# Minibinder design against a Bacteroidaceae C_GCAxxG_C_C family protein

The target is a C_GCAxxG_C_C family protein from Bacteroidaceae.

Target sequence: MDVSKDIIGCISKVQVKINGLRQERFSCSQATFIGICRTVGCNQTDEELMALSAGFRGGMGCSYNEGSCGAFAAGIMALGMFLPKDNAKAVALSKELFNHFKKRYGTVICGNIVYRNGFVECTDCCLCVGKKVVELLYREKVPTLKSLTK

Starting binder sequence: QNIILRDILRQLKELRNALKEMAKKDGISERDLRKVENMADEVAMLKSWMAAVMAEMGDEEMSEEDKRMRKEMRELFKEMEEMVEELRKRMA

All structures and binding effects described here come from computation, not from experiment.

1. With A52M, predicted binding is unchanged. Ala52, in binder helix 2, rests against target Tyr64, and methionine keeps that contact while reaching on to target Asn65. Elsewhere, binder Lys35 loses touch with target Arg25. The site seems to have room for a longer side chain without rewarding it, so the starting design remains the current lead.

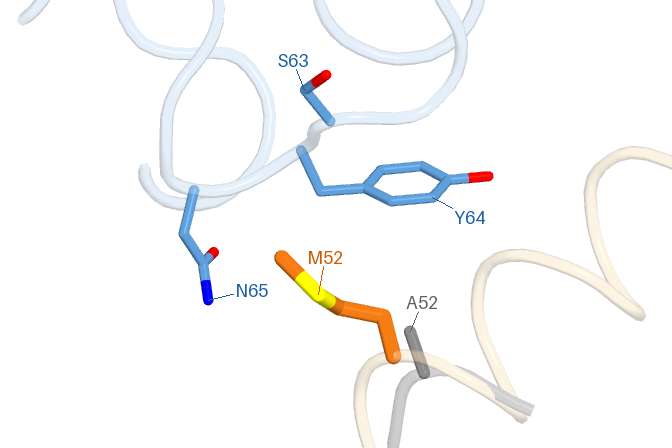
A52M beside target Ser63, Tyr64 and Asn65, with the old side chain in gray, the new one in orange and target residues in blue. Throughout, dashed lines are the polar contacts of just the one model drawn; the text counts only contacts that most of the models share.

2. W49F and E56R together improve predicted binding. In helix 2, Trp49 lies against target Tyr64 and Phe119, with its backbone hydrogen-bonded to Tyr64. Phenylalanine keeps all of this and adds target Val114 and Tyr115, suggesting that the smaller ring fits this hydrophobic patch better. Glu56 has no lasting contact, whereas Arg56 meets Tyr115, as binder Val53 now does too. Either mutation could be responsible, and both enter the current lead.

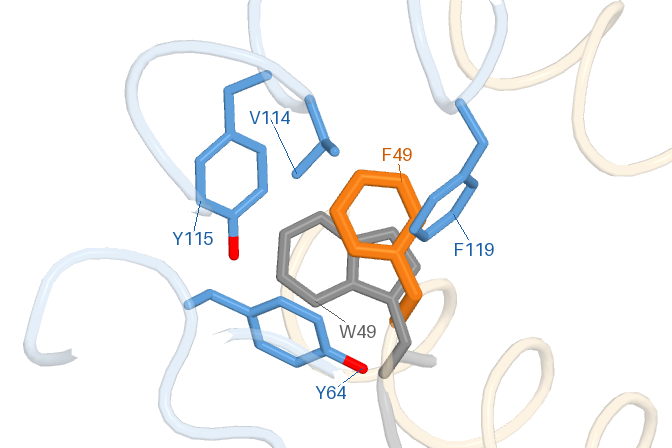
W49F with target Tyr64, Val114, Tyr115 and Phe119.

3. N38K weakens predicted binding. Asn38 in helix 2 hydrogen-bonds to the backbone of target Glu24 and sits against target Arg25 and Phe26. Lysine stays beside the latter pair but gives up the bond, and binder helix 1 loses contacts with target Phe119 and Arg25. A short amide probably suits this spot better than a long, positively charged chain next to an arginine. Asn38 stays.

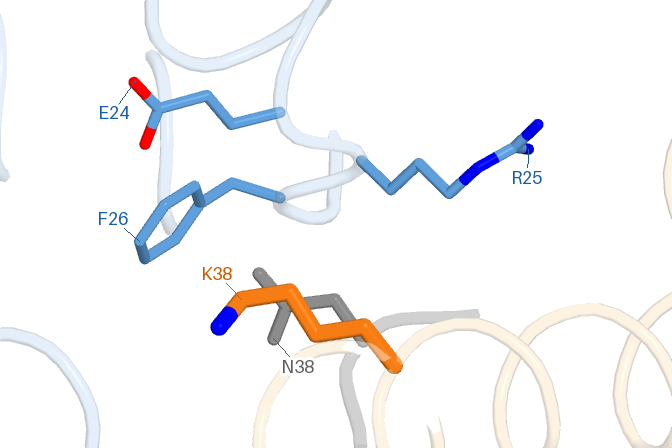
N38K with target Glu24, Arg25 and Phe26.

4. I4P strengthens predicted binding. Ile4, in the loop before helix 1, touches target Tyr115, and proline touches both Tyr115 and Arg116. The gain comes even though binder Asp7 loses its hydrogen bond to the target Phe119 backbone and binder Leu15 leaves target Arg25. Proline often suits the start of a helix, and it may hold this end of the binder steady against the tyrosine. This mutant becomes the current lead.

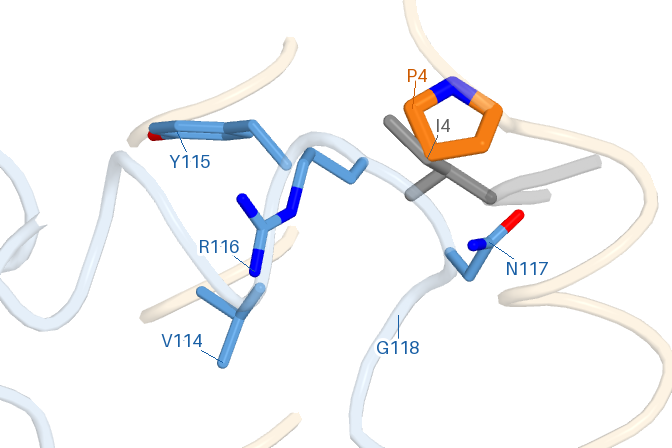
I4P with target Val114, Tyr115, Arg116, Asn117 and Gly118.

5. Combining K35W, M45I and S48I, all in helix 2, greatly reduces predicted binding. Trp35 remains against target Glu24 and Arg25 but lacks the hydrogen bond from Lys35 to the target Gln23 backbone. Ile45 keeps target Arg57 and gains Cys62, while losing Phe119 and the backbone bond from Met45 to target Tyr64. Ile48 touches Cys62 just as serine does, and binder Ala52 parts from Tyr64. Branched side chains may crowd this stretch, though no single mutation can be blamed. None is kept.

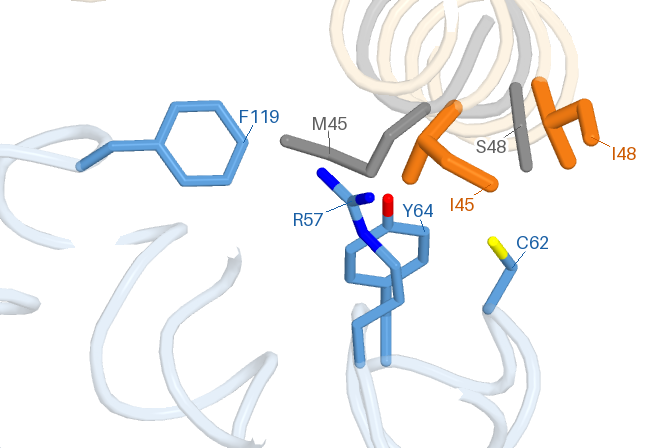
M45I and S48I with target Arg57, Cys62, Tyr64 and Phe119.

6. A52L leaves predicted binding about the same. Leucine leans on target Tyr64, as alanine does. Nearby, binder Met45 takes up a contact with target Cys62, binder Ser48 trades Cys62 for a hydrogen bond to Tyr64, and the binder Phe49 backbone loses its bond to Tyr64. As with methionine, extra hydrophobic bulk appears to rearrange contacts for no net benefit. The current lead keeps Ala52.

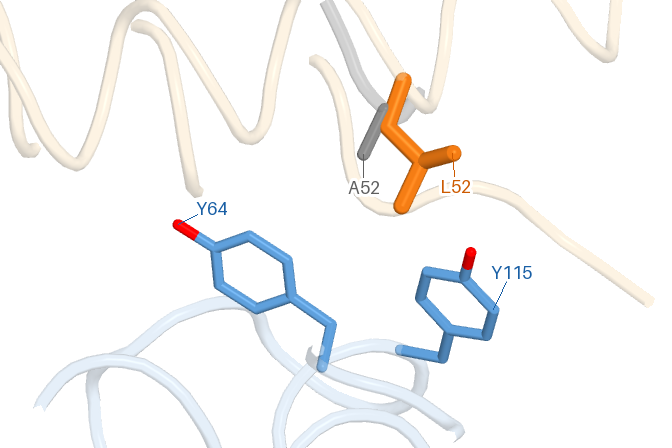
A52L with target Tyr64 and Tyr115.

7. With R34D, L46M and F49W, predicted binding is much weaker. The binder settles into a different position. In helix 2, Arg34 lies on target Phe26 and Met50, whereas Asp34 hydrogen-bonds to target Gln30 and pairs with target Arg57. Met46 preserves the leucine's contact with target Phe119. Trp49 hydrogen-bonds to the backbone of target Tyr115 and touches that residue, but abandons Tyr64, Val114 and Phe119. Binder Pro4 and Gln11 lose contacts too, and binder Arg31 swaps target Glu24 for Asp46 and Glu47. The starting design holds Trp49 in the original position, so tryptophan alone is unlikely to explain the move, and the charge reversal may contribute. All three mutations are dropped.

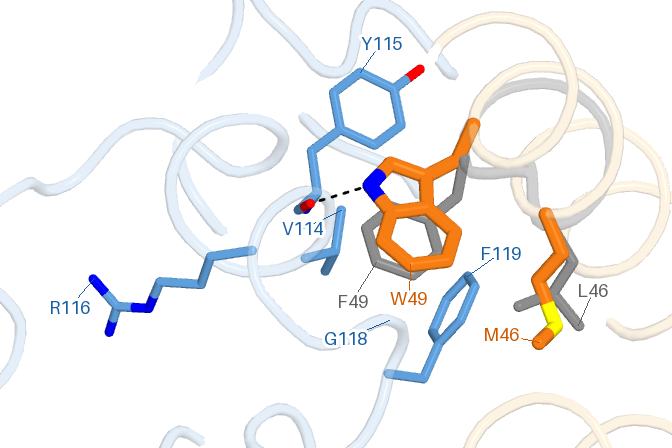
F49W and L46M with target Val114, Tyr115, Arg116, Gly118 and Phe119, showing the old binder overlaid on the new pose.

8. The mutant carrying D7N, Q11D and G27S shows improved predicted binding. In helix 1, Asn7 touches target Asn117 as the aspartate does. Asp11 retains the hydrogen bond from Gln11 to the target Phe119 backbone, with less contact otherwise. Loop position 27 stays clear of the target as either glycine or serine. The visible gain is a salt bridge between binder Glu14 and target Arg25, but the contacts do not reveal which mutation matters. All three join the current lead.

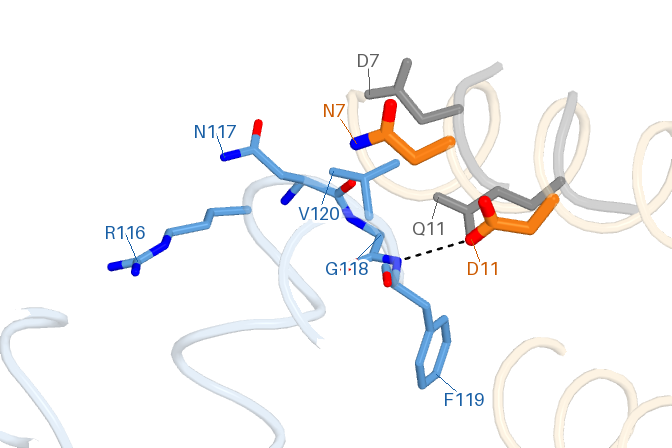
Q11D and D7N with target Arg116, Asn117, Gly118, Phe119 and Val120.

9. D11T paired with M45E reduces predicted binding. Thr11 only grazes target Phe119 and lacks the aspartate's hydrogen bond to its backbone. Glu45 forms a salt bridge with target Arg57, bonds to the target Gly58 backbone and touches Cys62, but loses the methionine's contact with Phe119. The bridge from binder Glu14 to target Arg25 also goes, as do links from binder Phe49 and Ala52 to target Tyr64. The new polar contacts apparently fail to cover these losses, and neither mutation is kept.

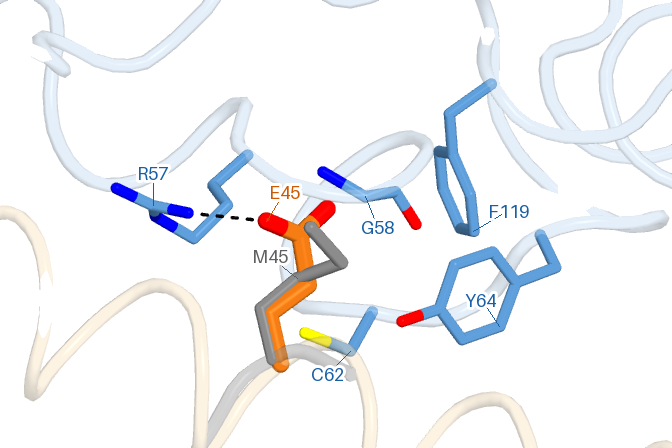
M45E, from the double mutant, with target Arg57, Gly58, Cys62, Tyr64 and Phe119.

10. M45E alone also gives weaker predicted binding. Glutamate again pairs with target Arg57, bonds to the Gly58 backbone and keeps the main-chain bond to Tyr64. The contact with target Phe119 and the bridge from binder Glu14 to target Arg25 again disappear. D11T is therefore not needed for a decline. In this design, the methionine's hydrophobic contact with Phe119 may be worth more than a salt bridge, and Met45 stays.

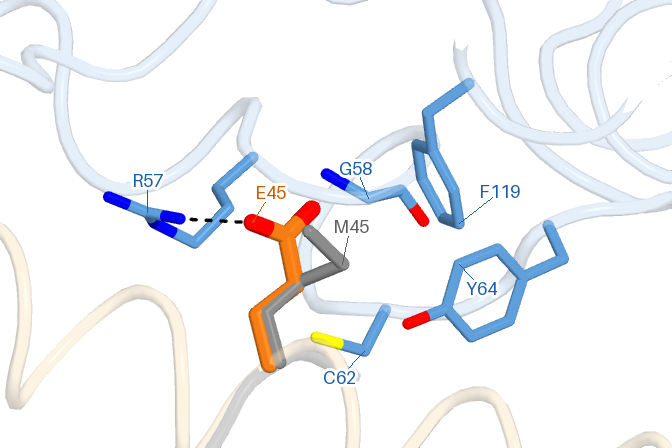
M45E as a single mutation, with target Arg57, Gly58, Cys62, Tyr64 and Phe119.

11. With S48P, predicted binding is stronger. Ser48 hydrogen-bonds to target Tyr64 in the current lead, whereas proline sits against target Cys62. Farther along helix 2, the Ala52 backbone gains a hydrogen bond to target Asn65 and Arg56 gains one to target Asn112. Binder Leu15 also returns to target Arg25. In exchange, binder Glu14 loses its salt bridge, and Met45 loses both Phe119 and its backbone bond to Tyr64. Proline usually disturbs a helix, but here a small bend may seat the following turns more closely. Pro48 is carried forward.

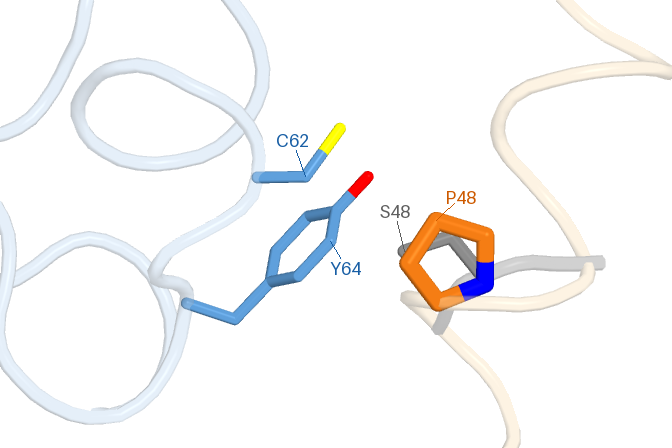
S48P with target Cys62 and Tyr64.

12. I8L reduces predicted binding. Ile8 in helix 1 makes no persistent contact with the target, while leucine reaches target Phe119. At the same time, binder Arg10 loses its hydrogen bond to the backbone of target Asn117. The added hydrophobic contact may nudge helix 1 out of line with that part of the target. The current lead retains Ile8.

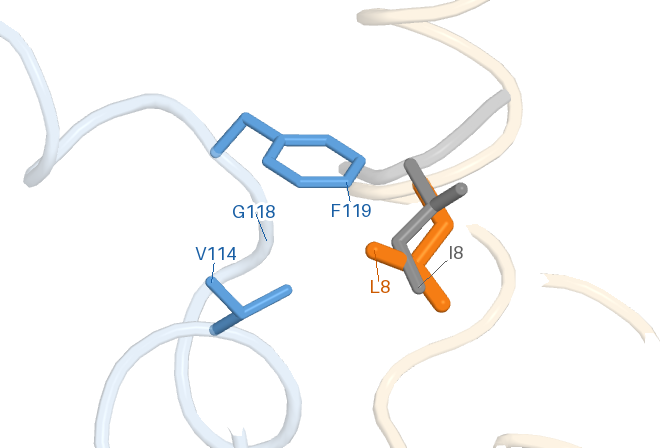
I8L with target Val114, Gly118 and Phe119.

13. I3A, N38P and D41K together make predicted binding far weaker. In the binder's opening loop, alanine no longer reaches target Tyr115 as Ile3 does. Pro38 keeps target Arg25 but loses Phe26 and the hydrogen bond to the Glu24 backbone. Position 41 only brushes target Arg57 with either side chain, although lysine brings a like charge near it. Binder Arg34 also comes away from target Phe26 and Met50, and binder Lys35 from Glu24. The damage fits the importance of Asn38 suggested by N38K, but cannot be assigned to one mutation. The mutant is set aside.

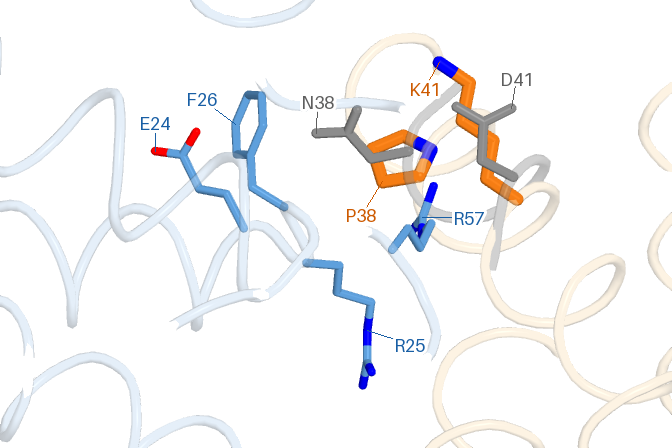
N38P and D41K with target Glu24, Arg25, Phe26 and Arg57.

14. For E42Y, A52R and R56V, all in helix 2, predicted binding is reduced. Tyr42 gives up the glutamate's salt bridge with target Arg25 and only skims Arg57 and Phe119. Arg52 exchanges the alanine's contacts with target Tyr64 and Asn65 for a bond to the Ser63 backbone, a salt bridge with Glu66 and contact with Tyr115. Val56 loses the arginine's hold on target Asn65, Asn112 and Tyr115. Binder Glu14 and Arg31 gain salt bridges, while Ile3, Arg10 and Leu15 lose contacts. The new charge pairs seem not to replace what is removed, and the current lead stands.

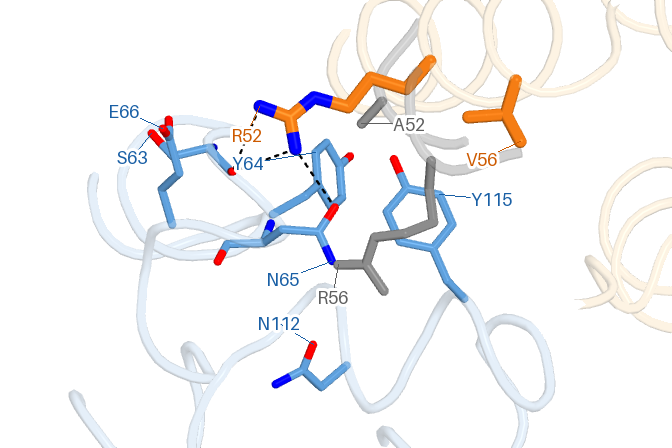
A52R and R56V with target Ser63, Tyr64, Asn65, Glu66, Asn112 and Tyr115.

15. N2S with M45E leaves predicted binding essentially unchanged. Position 2, in the opening loop, stays off the target with either residue. Glu45 keeps the methionine's present contacts with target Arg57 and Cys62 and adds a salt bridge to Arg57. Binder Asp41 also pairs with Arg57, and binder Lys35 bonds to the target Gln23 backbone. These additions bring no clear advantage, so neither mutation is adopted.

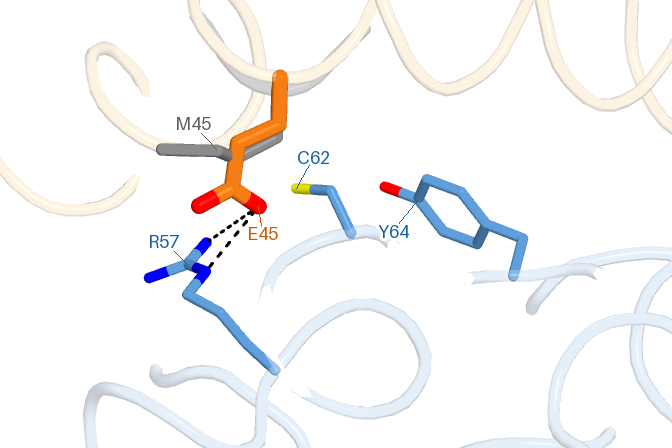
M45E, from the mutant that also carries N2S, with target Arg57, Cys62 and Tyr64.

16. When M45E is made alone in the current lead, predicted binding is unchanged. Glutamate again touches target Arg57 and Cys62 and forms the Arg57 salt bridge, while binder Arg31 pairs with target Glu24. The contrast with mutant 10 probably reflects Pro48: with it in place, Met45 no longer touches target Phe119, so replacing the methionine costs less. Met45 nevertheless remains.

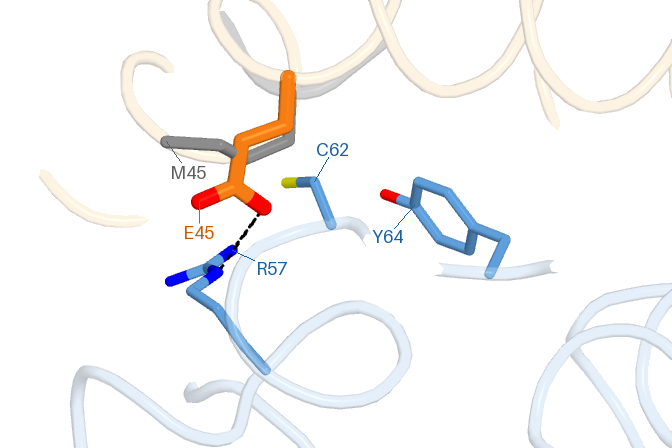
M45E in the Pro48 background, with target Arg57, Cys62 and Tyr64.

17. L46K weakens predicted binding. Leu46 in helix 2 has no stable target contact in the current lead, whereas lysine reaches target Phe119. Binder Pro4 gains target Asn117, and the Met45 backbone regains its bond to target Tyr64. However, binder Arg10 loses its bond to the Asn117 backbone, and the Ala52 backbone loses its bond to target Asn65. A charge beside this aromatic patch may disturb the seating of both helices. Leu46 is retained.

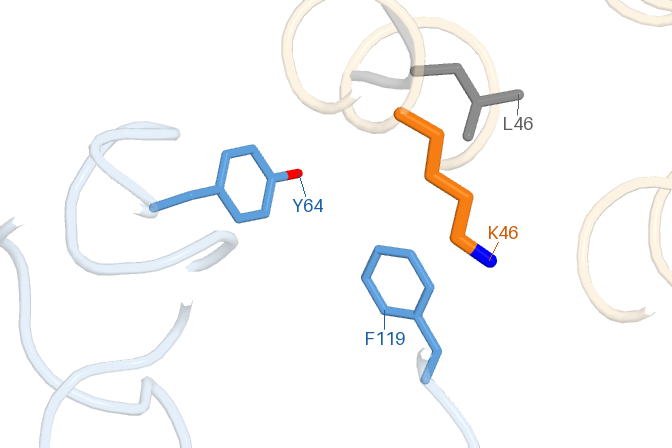
L46K with target Tyr64 and Phe119.

The best design overall is mutant 11, which carries I4P, D7N, Q11D, G27S, S48P, W49F and E56R. Its predicted binding is much stronger than that of the starting design, and its interface is modelled with confidence.

Final binder sequence: QNIPLRNILRDLKELRNALKEMAKKDSISERDLRKVENMADEVAMLKPFMAAVMARMGDEEMSEEDKRMRKEMRELFKEMEEMVEELRKRMA

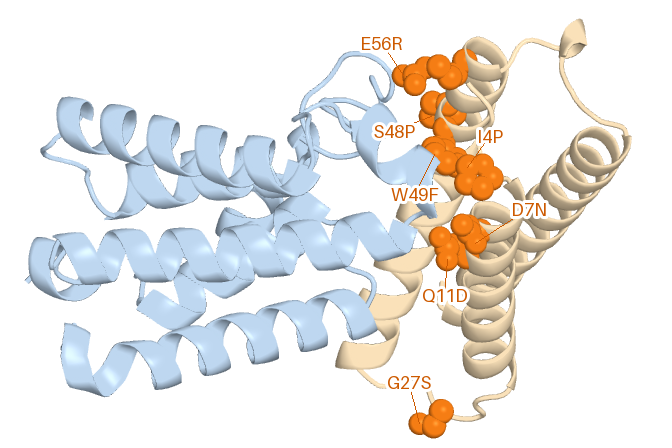
The whole final complex, with the target in pale blue, the binder in pale orange and side chains that differ from the start as orange spheres.

Against this target, the predictions favor a binder that covers the hydrophobic patch of Tyr64, Val114, Tyr115 and Phe119. Binder Phe49 spans it, with Ile3, Pro4 and Val53 around Tyr115. Proline is favored on its own at binder positions 4 and 48, the latter against target Cys62. Alanine is enough at 52, and methionine or glutamate serves at 45 once Pro48 is present. Polar side chains secure the edges: binder Arg56 bonds to target Asn65 and Asn112, while Arg10 and Asp11 bond to the target backbone at Asn117 and Phe119.

Around target Glu24, Arg25 and Phe26, the predictions favor a short amide at binder position 38. The best design also keeps an acid at 42 for Arg25, hydrophobic Leu15 and Met39 against the same residue, and Arg34 over target Phe26 and Met50, though none of these is tested alone.

The predictions disfavor lysine at binder positions 38 and 46, and leucine at 8. Mutants that put proline at 38, an acid at 34, or isoleucines at 45 and 48 fare especially poorly, although each carries other mutations too. Extra contact with target Phe119 or a new salt bridge is not enough for stronger predicted binding, particularly when it costs hydrogen bonds to the target backbone.